# A helical minibinder on an Actinomadura ester cyclase

The binder covers a patch of the Actinomadura ester cyclase made of a long helix, the turn that follows it and a neighbouring strand. Charged and nonpolar side chains lie side by side across this surface. Everything said here about structures and binding comes from computational prediction, and none of it has been measured.

The target sequence: MTAVALPGADHPLPDADLRARREAVVIEHLTTEMAGDLDACLATMPDGAHYRIMPLRRAHAGDDEVRDLLTDLLTAFPDLRLIPKLVHHAANAVIIEGRTRGTQHADWAGIPSKGRVMDIEGVIVFRFRGATMINETVYYDHAAVAEQLGAGE

The starting design, a 68-residue minibinder: MEDEEEYLERLERMREVYERYVKRYEGSGDGRLERFIEAFEDFFEFFKDTYKENFGDPDRFLEFFERR

A model of the two together, with the target as the first chain:
């Protein structure tokens, strides 16, 4: 063996049906989250919720931890919106490039509330096993968010 | 690049999500329906714009959604 295979190189790309099924799960997850229906949101990860928030270096495993995370987020930004810009399909993931906006109403991520607006671009990677969502991983520029929210002023 | 029929299948599944949660939230009176619709509309507009860029005429997209 003279070459090392890249991780995931032997995984087939999804067909049209699987792509459509995965997208529907992503839409359900995000829209019920924005609605504040965390029971429906968590149910889209039927094997137990699993989140990674990369800029905060935090991982949350299990429905209770993820419910607490999402409760804190929606308490801080009750008008939170995600505006999708691009959707990509990998072998085991749906990737959303999007814009997230919200008005801060409570302290969040160590940032005291000054009633300011967060409006940033980011990436969400939803990992799948077949049509079953198993993980959400979030990437965004936290320095930009902190600046927008007035951290250290 | 997807063909149009594949794209419309994706829309049908999106519409099924919409109908389920509008039904679940109607009459709740706690603002949940409005927040759901607003969030869903952000995805709807994304899909409509993408359809227009790839297929030119959003009328079939809009008719498909309204007939269901």
């Amino acid at each position: 063996m003279t070459a090392v295979a890249l991780p995931g190189a032997d995984h087939p790309l999804p067909d049209a049906d699987l792509r459509a099924r995965r997208e529907a799960v992503v839409i359900e997850h995000l829209t019920t989250e924005m609605a504040g229906d965390l029971d429906a949101c968590l149910a889209t990860m039927p094997d137990g919720a699993h989140y990674r928030i990369m800029p905060l270096r935090r991982a949350h495993a299990g429905d209770d931890e993820v419910r607490d995370l999402l409760t804190d987020l929606l308490t801080a930004f009750p008008d939170l919106r995600l505006i999708p810009k691009l959707v990509h399909h990998a072998a085991n993931a749906v990737i959303i490039e999007g814009r997230t906006r919200g008005t801060q109403h409570a302290d969040w991520a160590g940032i005291p509330s000054k009633g300011r607006v967060m409006d940033i671009e980011g990436v969400i990677v939803f990992r799948f096993r077949g049509a079953t969502m198993i993980n959400e991983t979030v990437y965004y520029d936290h320095a930009a968010v902190a600046e927008q929210l007035g951290a250290g002023e | 690049m997807e063909d149009e029929e594949e794209y419309l299948e994706r829309l049908e599944r999106m519409r099924e999500v919409y109908e389920r949660y509008v039904k679940r939230y109607e009459g709740s009176g706690d603002g949940r329906l409005e927040r759901f619709i607003e969030a869903f509309e952000d995805f709807f507009e994304f899909f409509k714009d993408t359809y227009k860029e790839n297929f030119g005429d959003p009328d079939r997209f809009l008719e498909f959604f309204e007939r269901r």

The binder's first helix runs along the target's long helix, from A16 toward D37 in the turn. Its second helix spans the target's I27 to A35 and the strand from R81 to V87, while the third makes no steady contact. Each trial mutates the binder and is compared with the parent sequence, the best design up to that point.

## The two contact helices

What happens when E2→L, V17→I and V22→T are made together? Only V17 has a steady contact, against the target's E28. The variant is predicted to bind about as tightly as the parent sequence, which stays. The longer isoleucine also reaches the target's A24 and I27, but the binder's F40 and D42 lose some packing, so gains and losses may cancel.

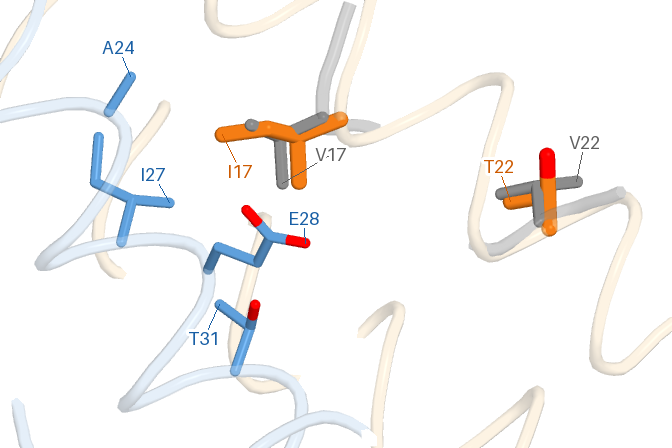
V17→I and V22→T are shown with the target's A24, I27, E28 and T31, with old side chains in gray, new ones in orange and target residues in blue. Throughout, dashed lines are the polar contacts of just the one model drawn; the text goes by what most predictions agree on, which may be fewer bonds.

How does the design respond to R24→K, F43→V and F46→W? R24 forms a salt bridge with the target's D37, F43 rests on its I27, L30, T31 and P84, and F46 lies along its strand from P84 to V87. The set is expected to reduce affinity and is dropped. Lysine keeps the salt bridge, and tryptophan trades contact with the target's L86 for a hydrogen bond to the K85 backbone. Valine falls short of the target's L30 and T31, a plausible cause, though not an isolated one.

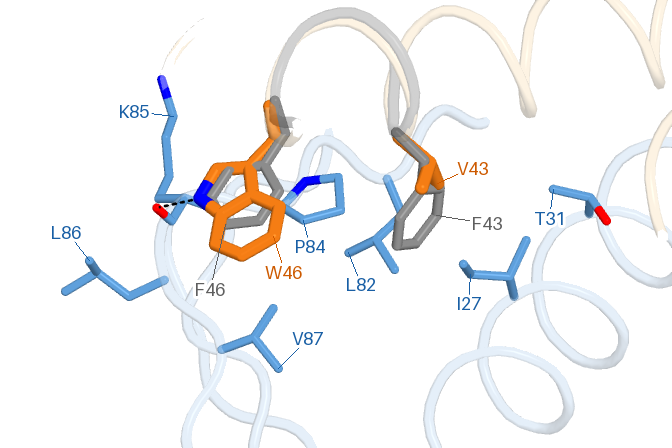
F46→W and F43→V appear beside the target's I27, T31, L82 and P84 to V87.

What does E6→N do, given that E6 touches the target's A16 and pairs with its R19? Predicted binding is essentially unchanged, and the parent sequence stands. Asparagine keeps neither contact, which suggests that this salt bridge is worth little, perhaps because water competes for charges at the rim of an interface.

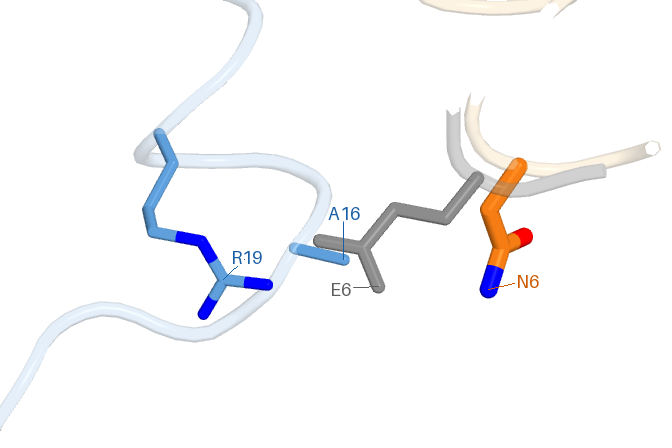
E6→N is shown with the target's A16 and R19.

What follows from M14→F, F40→L and F43→Y? All three original residues touch the target's I27; F40 and F43 also meet its T31, and F43 its L30 and P84. This variant is predicted to bind far more weakly and is discarded. The model finds no reliable placement for it, so there are no new contacts to read. Reshaping so much of one nonpolar cluster may spoil the fit, but no single mutation can be blamed.

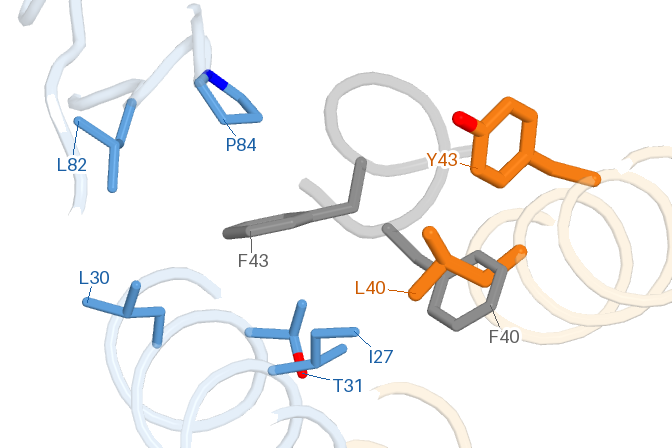
F43→Y and F40→L, with the variant laid onto the earlier design's pose, are shown near the target's I27, L30, T31, L82 and P84.

And F43→M alone, replacing the ring that lies between the target's helix and its P84? It is expected to hurt, so phenylalanine stays. Methionine holds on to the target's L30 and P84 but loses I27 and T31. Being nonpolar is apparently not enough: a slender, flexible chain probably fills this space less well than a broad, rigid ring.

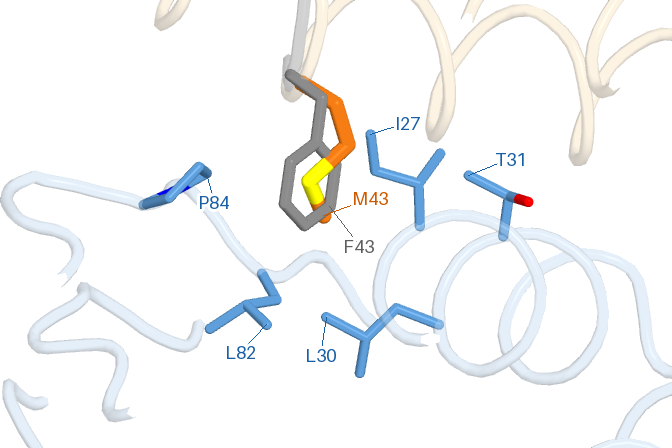
F43→M is shown among the target's I27, L30, T31, L82 and P84.

## The first helix and the margins of the interface

Where do D3→T, R13→L and V17→I lead? D3 has no steady contact, R13 pairs with the target's D17 and lies over its A20 and R21, and V17 touches its E28. The combination is predicted to bind more tightly and becomes the parent sequence.

Leucine gives up the salt bridge but covers the target's A20, R21 and A24, while isoleucine again spans its A24, I27 and E28. The binder's E2 also settles against the target's A16 and forms a salt bridge with R19. Small alanines leave room for branched nonpolar side chains, which may explain the gain. Still, V17→I brought no net benefit in its earlier combination, and none of these mutations is tested alone.

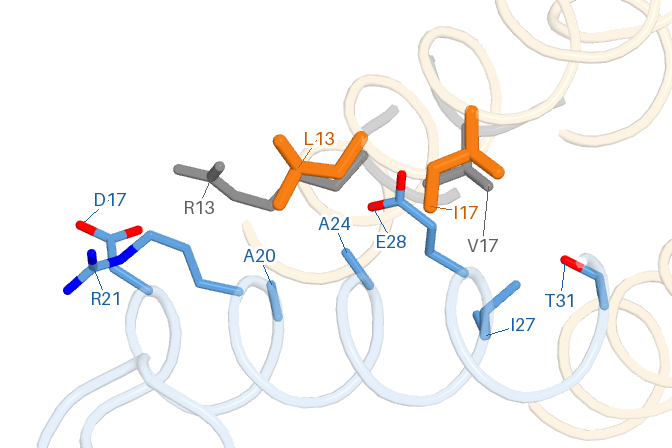
R13→L and V17→I are shown with the target's D17, A20, R21, A24, I27, E28 and T31.

What about D57→S, in a binder loop with no steady target contact? No real change in affinity is predicted, and the mutation is not kept. Serine stays clear of the target too, so the lost charge seems to matter little.

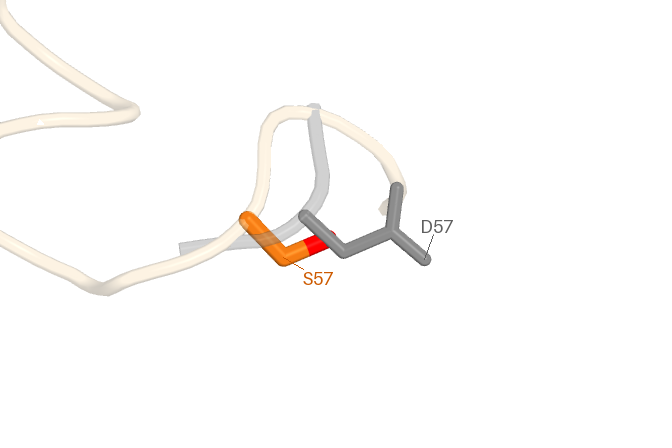
D57→S is shown with no target residue close enough to draw.

What comes of E19→R, V22→T and T50→R, all at positions without a steady contact? Together they are expected neither to help nor to hurt, leaving the parent sequence in place. The arginine at position 50 just grazes the target's K85, and the other two remain out of contact. The binder's E2 slips off the target's A16 at no evident cost.

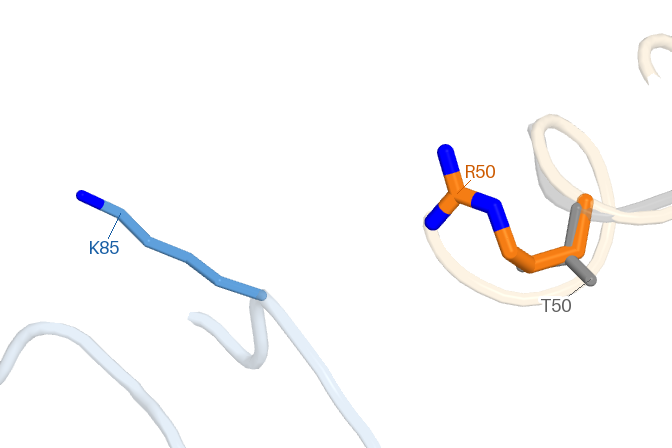
T50→R is shown near the target's K85.

Does T50→R behave differently alone, as the only change at these noncontacting positions? Again the variant is predicted to bind about as well as the parent sequence, and threonine is retained. Arginine still only brushes the target's K85, a like charge with which it cannot form a salt bridge.

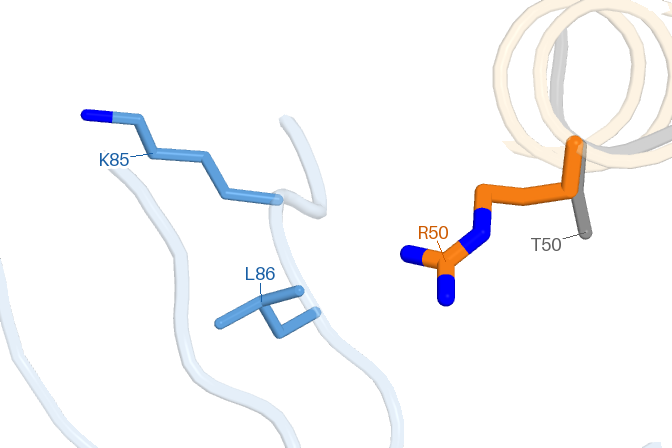
T50→R appears with the target's K85 and L86.

## Charged ends and the nonpolar middle

What is the effect of E2→K, R32→Y and E38→D? E2 now lies against the target's A16 and R19, and E38 touches its R81. R32 rests on the target's A35 and D37 and donates hydrogen bonds to the backbone of A35 and G36. The trio is expected to reduce affinity and is set aside. Aspartate still touches the target's R81, but tyrosine sits on G36 and D37 without the hydrogen bonds, and lysine makes no steady contact. Repulsion between that lysine and the target's R19 may contribute.

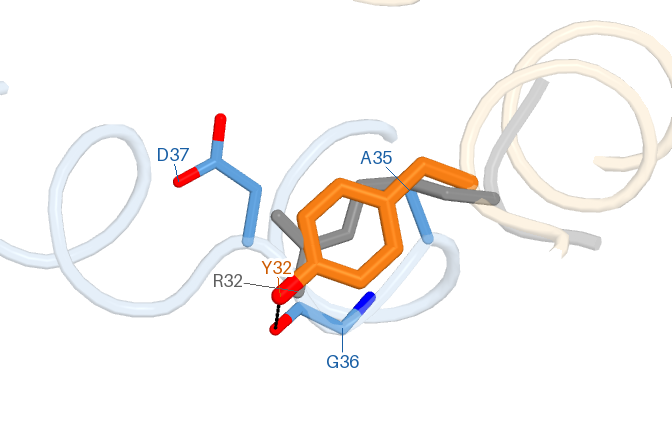
R32→Y is shown with the target's A35, G36 and D37.

How do R10→W, F43→W and F46→S fare? R10 touches the target's A20 and pairs with its E23, F43 sits on its I27, L30 and P84, and F46 covers its strand. Much weaker binding is predicted, and the parent sequence remains. Tryptophan at position 10 exchanges the salt bridge for a hydrogen bond, and at 43 it reaches further, to the target's V26 and I96. Serine hardly meets the target's P84 and K85. Uncovering the strand and forcing in a larger ring could both be costly; the added contacts evidently do not compensate.

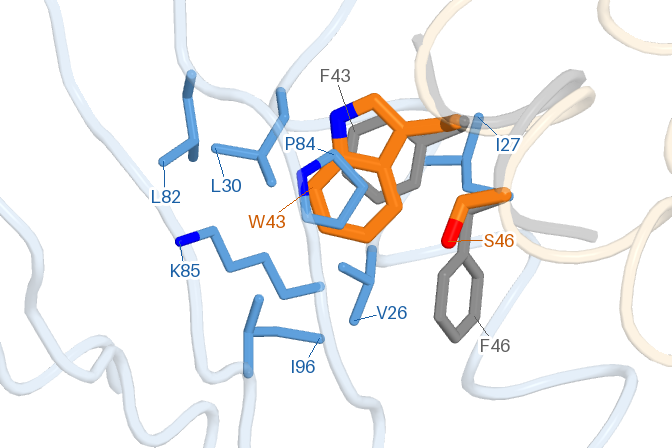
F43→W and F46→S are shown with the target's V26, I27, L30, L82, P84, K85 and I96.

What does E2→F do alone, in place of the glutamate that touches the target's A16 and pairs with R19? The variant is predicted to bind more weakly, so it is not adopted. Phenylalanine finds no steady partner, and the binder's R32 loses its packing against the target's A35. The salt bridge probably matters in this parent sequence. The earlier trial containing E2→L showed no loss, but E2 then had no contact to give up.

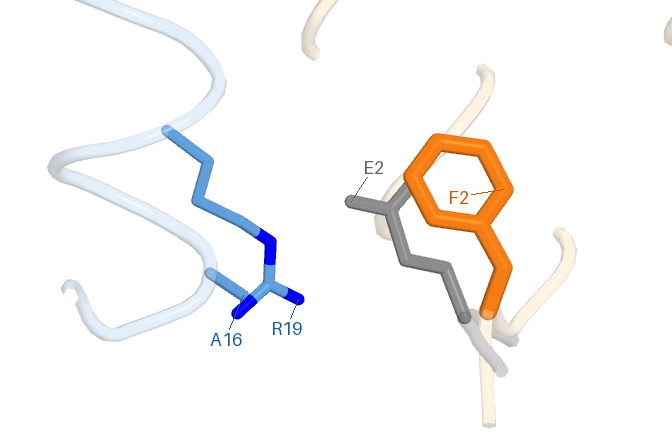
E2→F is shown near the target's A16 and R19.

What if R32→K replaces the arginine that touches the target's D37 and hydrogen-bonds to the A35 and G36 backbone? Affinity is expected to hold steady, and the parent sequence is unchanged. Lysine keeps only the contact with the target's D37. The hydrogen bonds thus look dispensable, at least while a positive charge stays near that aspartate.

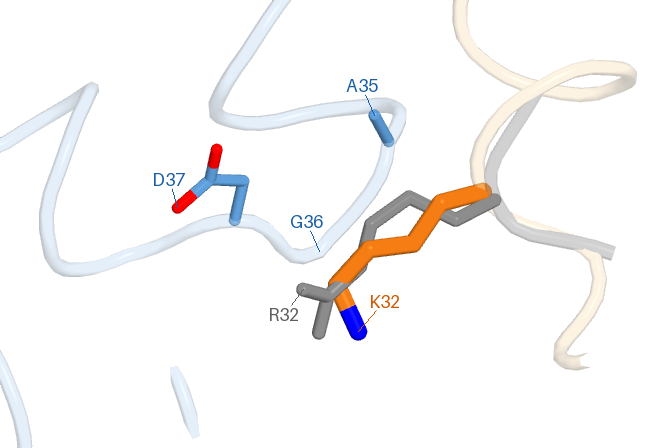
R32→K appears beside the target's A35, G36 and D37.

How does M14→R play out, where methionine leans on the target's I27? It is expected to hurt badly and is rejected. Arginine still touches that isoleucine and even gains a salt bridge with the target's E23, while the binder's E2 loses its hold on A16 and R19. A likely explanation is that a charge is costly to bury beside this nonpolar patch and disturbs the seating of the first helix.

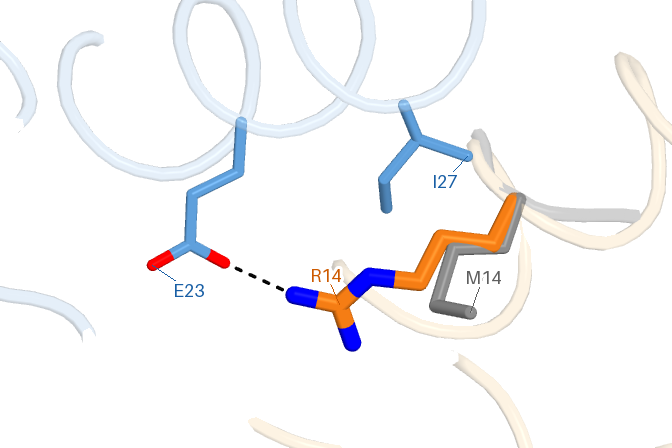
M14→R is shown with the target's E23 and I27.

What happens with F36→S, F43→M and F46→H? These rings cover, respectively, the target's T31, its I27, L30 and P84, and its strand from P84 to V87. The variant is predicted to bind far more weakly and goes no further. No trustworthy complex emerges, so new contacts are unknown. F43→M was already unfavorable alone, and polar replacements for the other rings probably strip away more nonpolar packing.

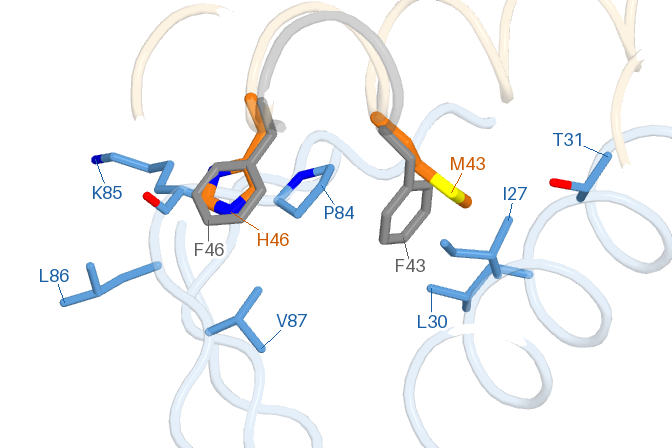
F43→M and F46→H are shown with the target's I27, L30, T31 and P84 to V87.

## The turn, the outer helix and the first helix

What results from E2→L, V22→T and Y25→L? E2 pairs with the target's R19, V22 has no steady contact, and Y25 lies on the target's A35 and D37, hydrogen-bonding to the latter. Affinity is expected to fall, so the parent sequence stands. Position 2 loses its contacts, leucine at 25 touches only the target's D37, and the binder's R32 loosens its grip on the turn. Losing either the salt bridge or the tyrosine hydroxyl could be responsible.

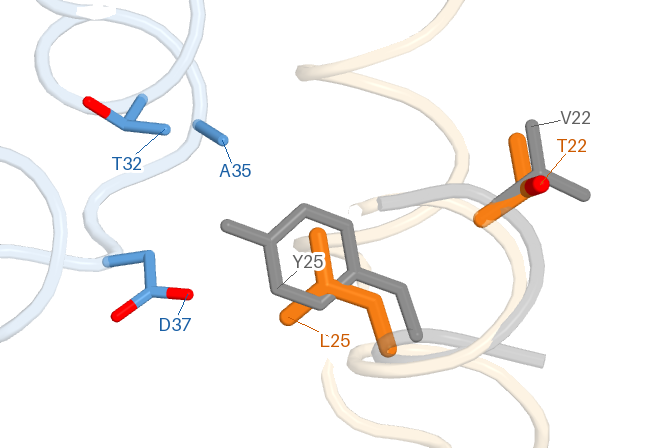
Y25→L and V22→T are shown with the target's T32, A35 and D37.

What about F64→E, in the third helix, where phenylalanine makes no steady target contact? The mutation is expected to enhance affinity and joins the parent sequence. Glutamate does not touch the target either, and the only contact change is that the binder's E2 leaves the target's A16. The contacts do not explain this result; an effect on the binder's own fold is possible.

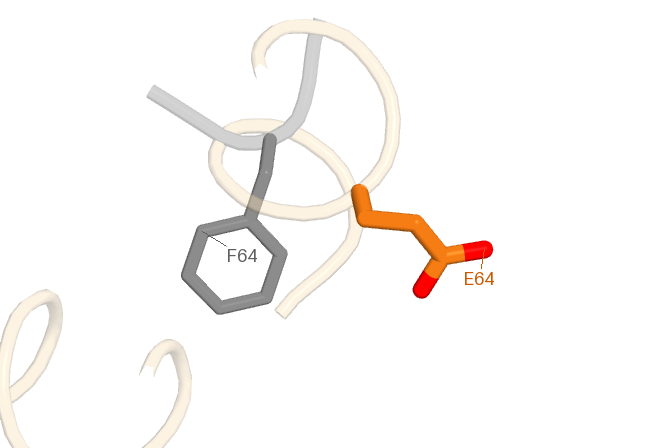
F64→E is shown with no target residue near enough to draw.

How does the design take I17→Q, R24→K and R32→I? I17 spans the target's A24, I27 and E28, R24 pairs with its D37, and R32 hydrogen-bonds to its A35 and G36 backbone. Weaker binding is predicted, and none is carried forward. Glutamine hydrogen-bonds to the target's A24 backbone but leaves I27, as does the binder's M14. Lysine keeps the salt bridge, while isoleucine at 32 retains packing without charge or hydrogen bonds. Thinner nonpolar cover along the first helix is one possible cause.

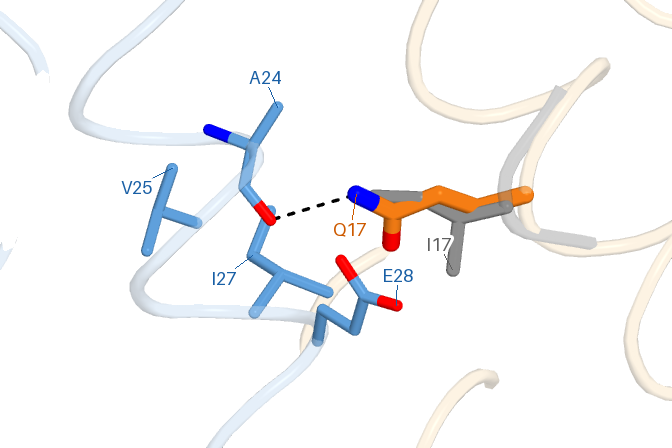
I17→Q is shown with the target's A24, V25, I27 and E28.

What do E9→L, I37→K and L62→V bring, at positions with no steady contact in this parent sequence? They are expected to make little difference and are not retained. The new leucine touches the target's A16 while the others stay clear, and such a small contact at the rim seems to add little.

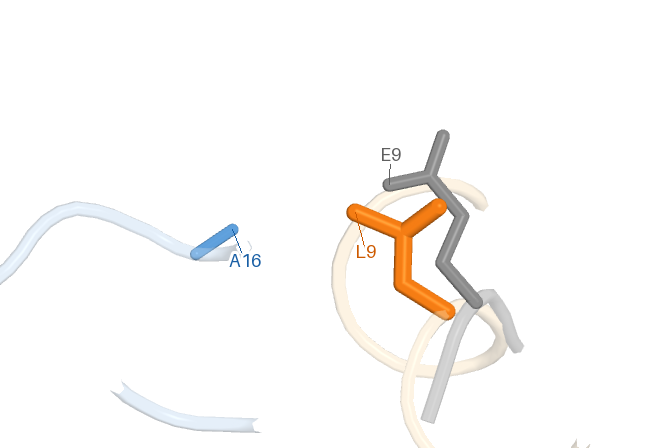
E9→L is shown beside the target's A16.

## The whole interface

The best design carries D3→T, R13→L, V17→I and F64→E. It is predicted to bind more tightly than the starting design, with a confidently modelled interface.

Its sequence: METEEEYLERLELMREIYERYVKRYEGSGDGRLERFIEAFEDFFEFFKDTYKENFGDPDRFLEEFERR

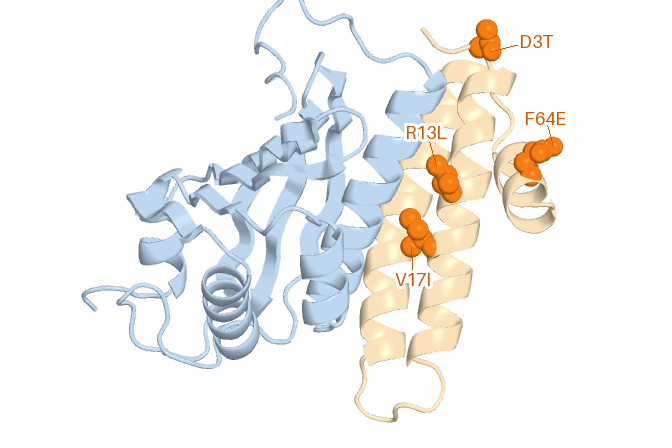
The final complex shows the target in pale blue, the binder in pale orange and side chains that differ from the start as orange spheres.

The predictions favor a nonpolar centre over the target's I27, L30, T31 and P84. The clearest evidence is for phenylalanine at binder position 43, where every variant with a replacement fares worse, and for an uncharged residue such as methionine at 14. The binder's F36, F40 and F46 extend this packing, and L13 and I17 cover the target's A20 and A24, though all these are tested only in combinations.

Around that centre, the models favor complementary polar groups: glutamate at binder position 2 for the target's R19, and arginine or lysine at 32 near its D37. The design also keeps R10 against the target's E23, R20 and Y21 against its E28, R24 and Y25 against its D37, and E38 and D42 against its R81, none of them tested alone. Away from the interface, glutamate is preferred to phenylalanine at binder position 64.

The predictions argue against placing a charge beside the target's I27, shrinking or enlarging the central rings, and assuming that an extra contact or salt bridge means tighter binding.